Mutations in a nanobody designed against a Sphingomonadaceae DUF4258 domain-containing protein

The site on this DUF4258 domain-containing protein is largely helical and places aspartates beside aromatic and aliphatic side chains. A binder must cover the nonpolar surface while giving the carboxylates partners to replace the water they lose.

Target sequence: MIGTHYAVNAPMTNHALCRQQQRSIPQAVIDALLDFGERRPAGDGAESVYFTKRTWRRFASYVGVAVKGFERYRSCYVIEARDGTIVTAAFRH

Starting nanobody (VHH): QVQLQESGGGLVQAGGSLRLSCAASGSISSITSMGWYRQAPGKEREFVAAIFQYRSTMYADSVKGRFTISRDNAKNTVYLQMNSLKPEDTAVYYCAVLRLSSSFQHYWGQGTQVTVSS

Predicted structure:
């Protein structure tokens, strides 16, 4: 039996949660970014996590036609702090 | 190397239920995403369901509302609860895992047969 009522979600600050809700970013997009996304330094030990053409294609190949409802989030990114906490979720220009 | 061991397939009547299991073992410290795929005779392998490291899920439209993917990270096991089964769900079901690395590695199980009779 899996233990308790507690679910583990990606650690996010309250600011990031508010931005996610305000921007209507599905949790599955955040999770797909964390699992598939390209990572680049963003200062102070933080990383920017985003889709490139290659990483988006790998995600799409992995989930097949289920990706069709997610195309608008291809420009989404997160900033992950040094401790692994998501501090923002947004769209790129 | 990652080894995948699937179980729970079988013959079931339409409207019935089955629960598939897939245990991952070996060099598994970097596994983040796990999923299920299926292949019916004469068709290409198709996506069924995925679960990510933080337990968000995605489903193919054909199974949404009927199938539920879940995972037990302590056991490195993914499950597929299949309810309201239809003859169209008849297929070999494959477990797959994504191992994170610079090249992204997918590992596949041997498959388990699910047959749904009317």

All structures and binding outcomes here come from computational prediction, not measurement. Residues are numbered sequentially along each chain, not by an antibody scheme. Each mutant is made from and compared with the working design, meaning the best so far.

1. Thr32His + Gln53Asn + Ser56Asn alters CDR1 and CDR2. Binder Thr32 grazes target Asp35, to which the Gln53 backbone hydrogen-bonds, while binder Ser56 rests on target Ala28 and bonds to Asp31. Predicted affinity decreases sharply, and no reliable binding mode emerges. Disturbed bonding to the aspartates is plausible, but no single mutation can be blamed.

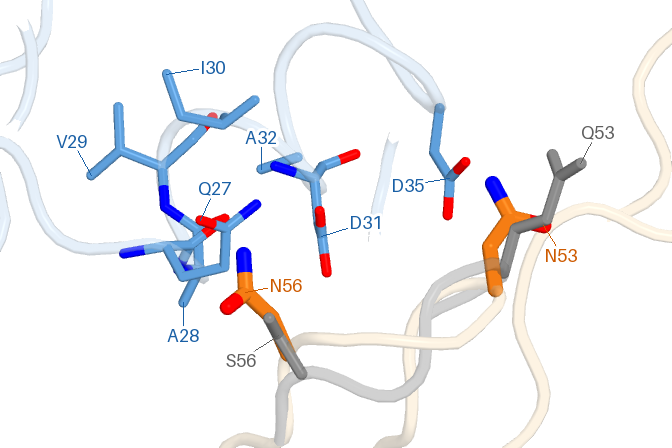
Ser56Asn and Gln53Asn overlaid on the working design's pose near target Ala28, Asp31 and Asp35, with old side chains gray, new ones orange and target residues blue. Only one of the repeated predictions is pictured each time, with dashes for its possible hydrogen bonds; some don't hold up in repeat predictions, and the text doesn't count them.

2. In Ser33Glu + Tyr54Arg + Ser102Ala, the original Ser33 hydrogen-bonds to target Asp35, Tyr54 covers target Asn9, Ala10, Pro11 and Leu34, and CDR3's Ser102 has no lasting contact. The result is a large predicted loss. The complex cannot be modelled with confidence, though repulsion between the new glutamate and target Asp35 may contribute.

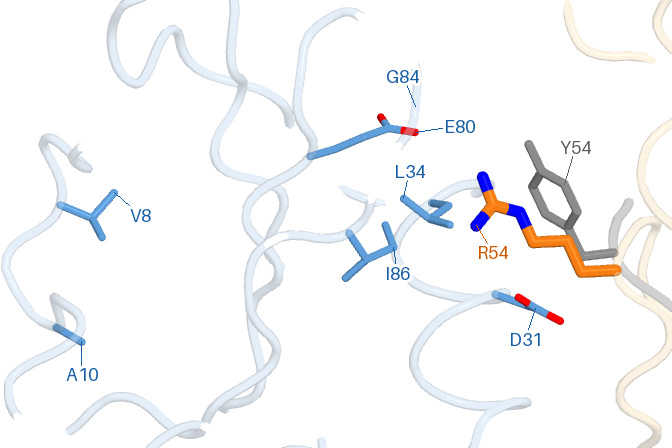
Tyr54Arg with target Val8, Ala10, Asp31 and Leu34.

3. Tyr54Asp alone replaces the CDR2 ring lying against target Leu34 and the Asn9 to Pro11 loop. This mutant is expected to be a much weaker binder. Its placement is uncertain, but a carboxylate is probably unwelcome on a partly nonpolar patch near target Asp31.

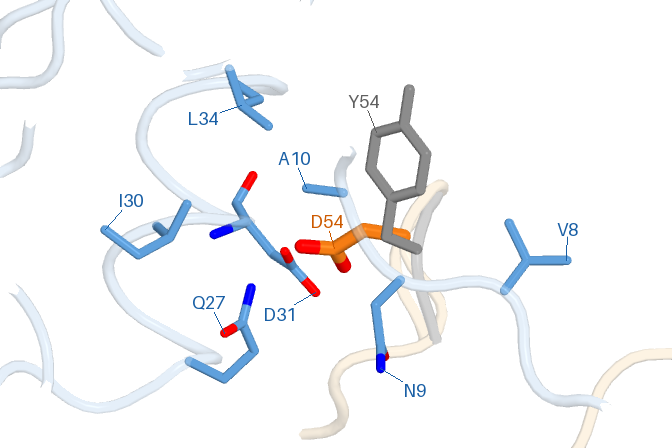
Tyr54Asp overlaid on the working design's pose beside target Asn9, Ala10, Asp31 and Leu34.

4. Arg55Gly removes a CDR2 side chain that only brushes target Asp31. Predicted affinity increases, and the mutation is kept. The Gly55 backbone hydrogen-bonds to target His5. In CDR1, Thr32 settles against target Asp35, Ser33 switches its bond from that aspartate to target Tyr62, and the binder's Gly35 backbone bonds to the same tyrosine. Glycine's conformational freedom may let the loops reseat.

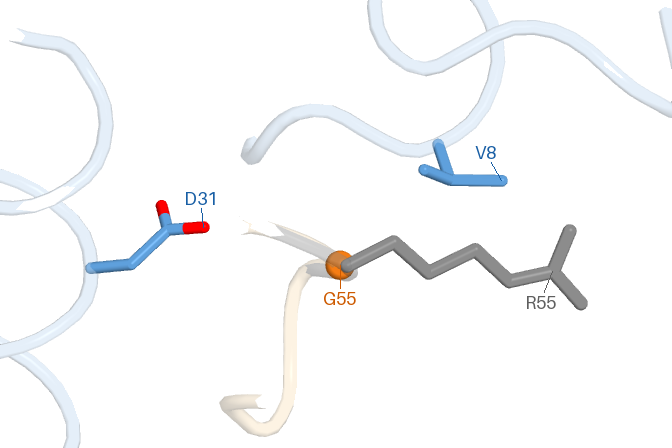
Arg55Gly with target Val8 and Asp31.

5. Phe52Leu + Ser56Arg + Tyr59Phe lies within CDR2. Phe52 sits among target Asp31, Ala32, Asp35, Phe36 and Phe59; binder Ser56 bonds to target Asp31; and binder Tyr59 skims target Ala66. Predicted affinity is far lower, with no dependable pose. Losing the central ring or crowding the serine's position could each be responsible.

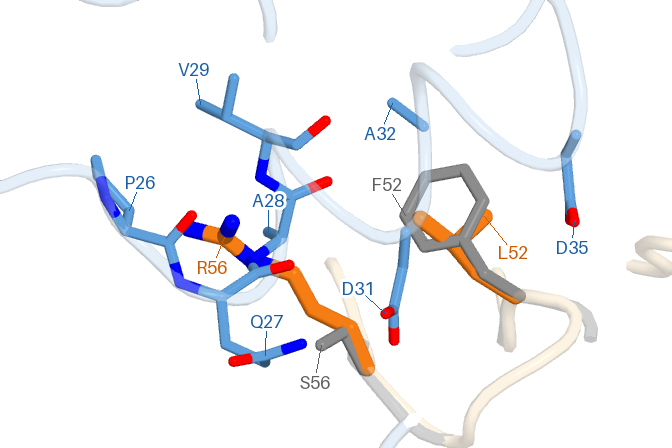
Ser56Arg and Phe52Leu overlaid on the working design's pose near target Ala28, Asp31, Ala32 and Asp35.

6. Ser30Gly + Ser33Thr + Phe104Tyr changes, respectively, a serine without a stable partner, a serine bonded to target Tyr62, and a CDR3 ring against target Phe36 and Arg58. A predicted gain makes this the working design. Thr33 bonds to target Asp35 through backbone and side chain and contacts Phe36 and Tyr62. Binder Tyr104 keeps the old ring's partners, and Gly30 remains free. Binder Gln53 gains a bond to target Asp35, and binder Ala96 gains packing and a backbone bond with target Tyr62. Threonine's hydroxyl and methyl plausibly suit this acidic and aromatic boundary, although its effect is not isolated.

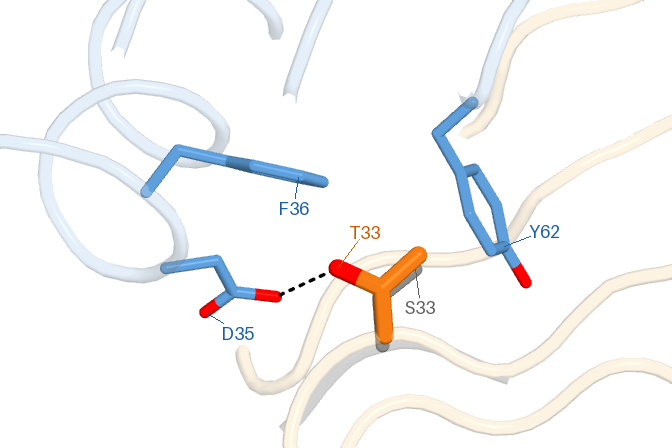
Ser33Thr with target Asp35, Phe36 and Tyr62.

7. Met58Tyr replaces a CDR2 side chain nestled among target Phe59, Val63, Ala66 and Phe70. Predicted affinity decreases. Tyrosine bonds to the target's Ala66 backbone and still meets Phe70, but loses Phe59 and Val63. Flexible methionine probably follows this nonpolar surface better than the rigid ring does.

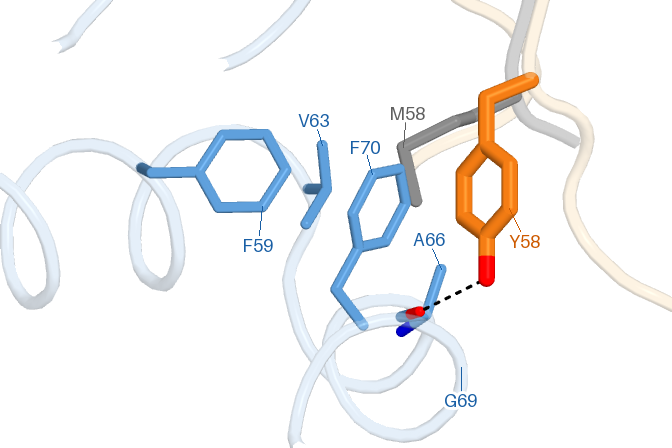
Met58Tyr with target Phe59, Val63, Ala66 and Phe70.

8. Phe52Ile changes only the ring that spans target Asp31, Ala32, Asp35, Phe36 and Phe59. The predicted loss is large, and no trustworthy pose remains. Since isoleucine is also hydrophobic, the position appears to need phenylalanine's broad, flat shape.

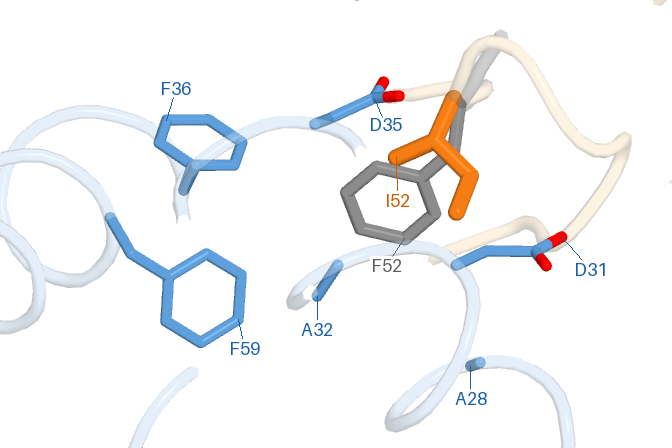
Phe52Ile overlaid on the working design's pose among target Asp31, Ala32, Asp35, Phe36 and Phe59.

9. Leu100Lys adds charge at a CDR3 position with no persistent target contact. Predicted affinity is essentially unchanged, and leucine stays. The lysine bonds to the backbone of target Gly37 but approaches target Arg39, so attraction and repulsion may cancel.

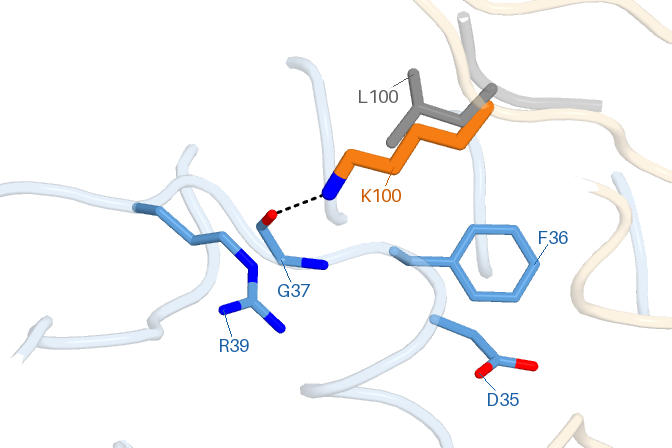
Leu100Lys with target Gly37 and Arg39.

10. In Thr32Leu + Gln53Arg + His106Thr, the original Thr32 touches target Asp35, Gln53 hydrogen-bonds to it, and CDR3's His106 leans on target Tyr62. The mutant is expected to be a stronger binder, and all three mutations are carried forward. Arg53 keeps the backbone bond to target Asp35, forms a salt bridge with it and bonds to the backbone of target Leu34. Binder Leu32 and Thr106 retain their predecessors' partners, while Leu98 loses contact with target Tyr62. The salt bridge may outweigh the nearness of target Arg39, but credit belongs to the set.

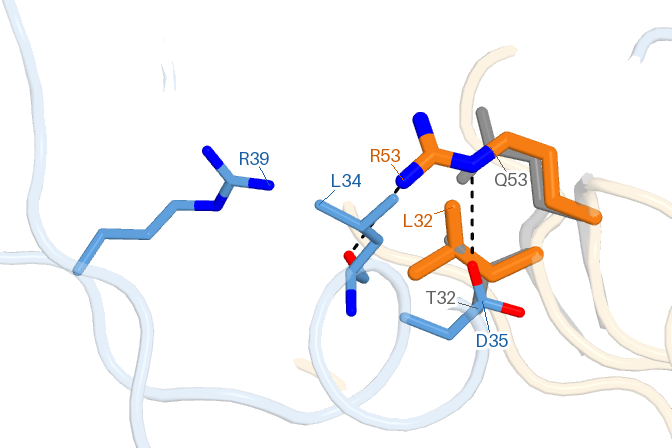
Gln53Arg and Thr32Leu with target Leu34, Asp35 and Arg39.

11. Phe52His + Met58Phe + Tyr59Gln replaces the ring beside target Phe36 and Phe59, the methionine on the target's Val63 and Phe70 patch, and the tyrosine grazing target Ala66. Predicted affinity decreases steeply, leaving the binding mode unresolved. Smaller, more polar histidine may be a poor substitute for phenylalanine, and a ring at binder position 58 may add to the cost.

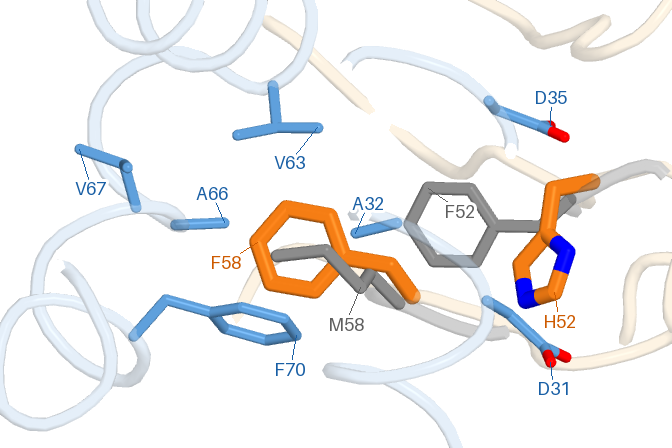
Met58Phe and Phe52His overlaid on the working design's pose near target Asp31, Asp35, Val63 and Phe70.

12. Tyr54Ile + Ala96Gly + Leu98Gly shrinks side chains that respectively touch the target's Asn9 to Pro11 loop and Leu34, its Tyr62, and its Phe36. Predicted affinity is lower. Ile54 meets target Asp31 and Leu34, and binder Arg53 loses its bond to the latter. Both CDR3 glycines give up packing, although Gly96 keeps its backbone bond. Thinner cover of the target's aromatic rings is one possible cause.

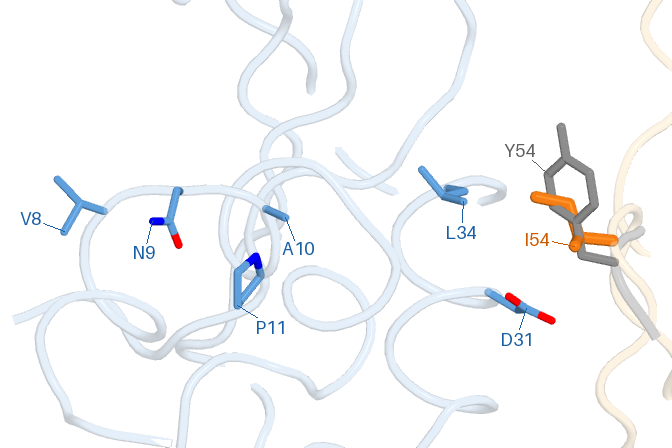
Tyr54Ile with target Asn9, Pro11, Asp31 and Leu34.

13. Gly35Tyr + Tyr54Trp + Ser56Arg enlarges the glycine bonded to target Tyr62, the tyrosine by target Pro11 and Leu34, and the serine bonded to target Ala28 and Asp31. A large predicted loss follows. The nanobody docks differently, with Tyr35 at target Val8 and Asp31, Trp54 on target Asp35 and Phe36, and Arg56 near the like charge of target Arg39. The added bulk probably cannot fit the earlier arrangement.

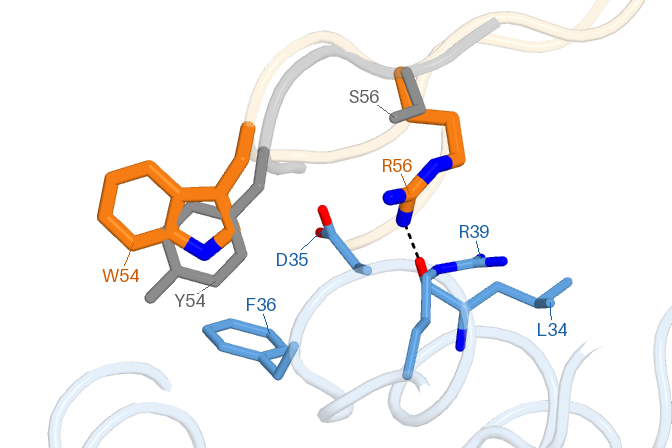
Tyr54Trp and Ser56Arg near target Asp35, Phe36 and Arg39, with the working design overlaid on the mutant's pose.

14. Tyr54Phe + Tyr59Met + Tyr104Phe replaces tyrosines that respectively cover the target's Asn9 to Pro11 loop, skim its Ala66 and contact its Arg58. Predicted affinity stays about level, so the working design stands. Phe54 preserves the old contacts, Met59 has no regular partner, and Phe104 touches target Phe36 and Arg58. These hydroxyls appear dispensable.

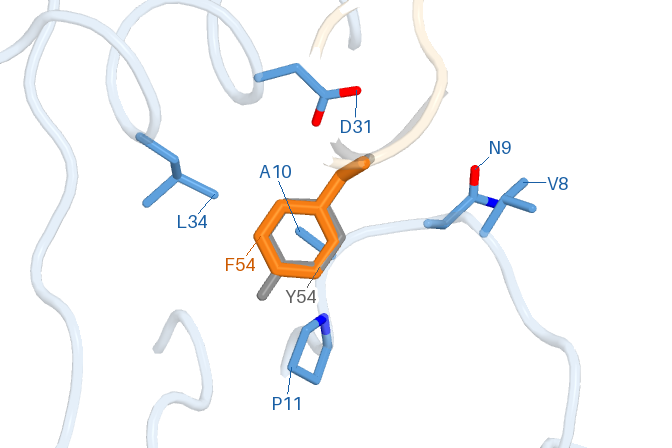
Tyr54Phe with target Asn9, Ala10, Pro11 and Leu34.

15. Ile28Thr + Tyr54Gly + Gln105Thr removes the ring on that target loop and Leu34, and changes two binder residues without lasting contacts. There is no clear predicted gain or loss, and nothing is adopted. Gly54 merely brushes target Asp31, while framework Tyr37 gains packing against target Tyr62. The lost ring evidently contributes less than its contacts suggest, which points to the introduced aspartate as the problem in mutant 3, albeit in an earlier background.

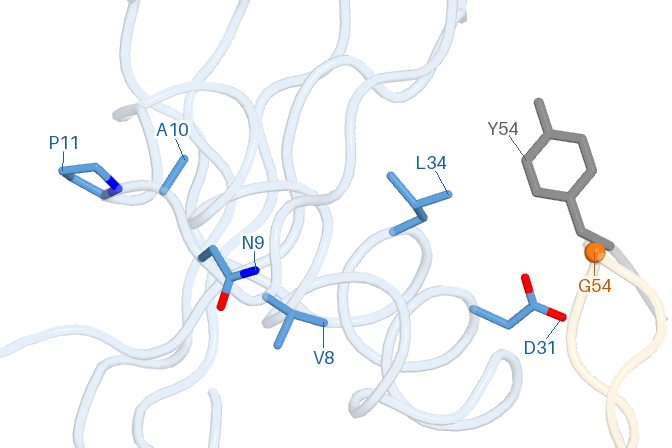
Tyr54Gly with target Asn9, Pro11, Asp31 and Leu34.

16. Tyr54Gly + Ser102Arg + Gln105Thr combines removal of the same ring with mutations at two CDR3 positions that do not engage the target. Predicted affinity is again similar, and the working design is retained. The contact changes match mutant 15, and Arg102 finds no stable partner, supporting the inference that binder position 54 can do without a side chain.

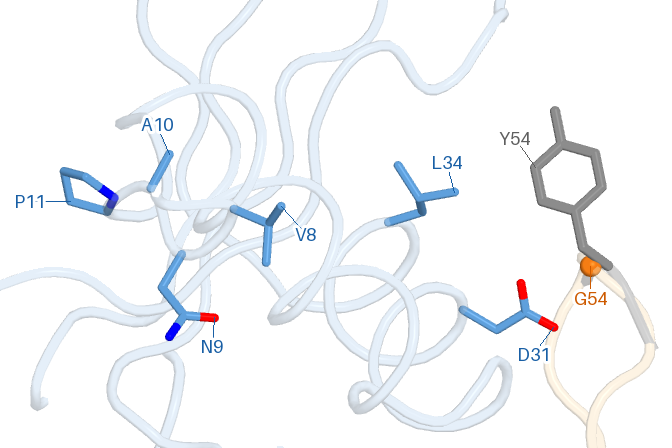
Tyr54Gly beside target Val8, Ala10, Asp31 and Leu34.

The best design overall is mutant 10, whose predicted affinity is far higher than that of the start and whose interface is modelled with confidence. It carries Ser30Gly + Thr32Leu + Ser33Thr + Gln53Arg + Arg55Gly + Phe104Tyr + His106Thr.

Final sequence: QVQLQESGGGLVQAGGSLRLSCAASGSISGILTMGWYRQAPGKEREFVAAIFRYGSTMYADSVKGRFTISRDNAKNTVYLQMNSLKPEDTAVYYCAVLRLSSSYQTYWGQGTQVTVSS

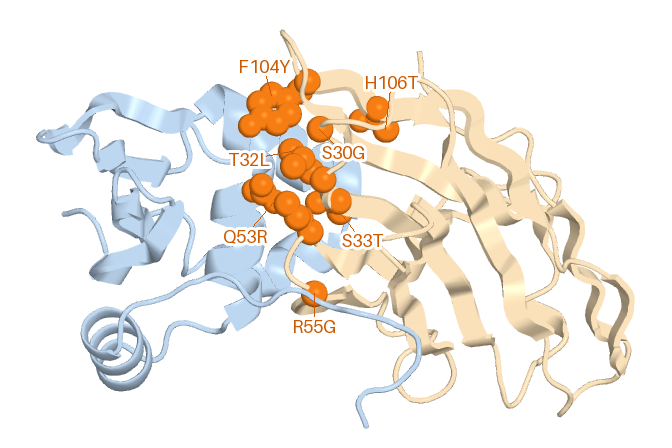
The whole final complex, with the target pale blue, the binder pale orange and side chains that differ from the start as orange spheres.

The predictions favor a binder that gives the target's aspartates polar partners and covers the nonpolar surface beside them. Binder Thr33 and Arg53 supply a hydroxyl and a positive charge to target Asp35, and the small binder Ser56 serves target Asp31, although these choices are tested only in combinations. Single mutations support phenylalanine at binder position 52, glycine at 55 and flexible, nonpolar methionine at 58. Binder Gly35, Tyr37, Ala96, Leu98 and Thr106 complete the contact with target Tyr62 and Phe36, while binder position 54 accepts tyrosine, phenylalanine or glycine. The predictions disfavor replacing the binder's Phe52, or placing aspartate at 54 or tyrosine at 58. Less certainly, they also argue against an acid at 33, bulk at 35 or 56, and stripping the side chains from 96 and 98.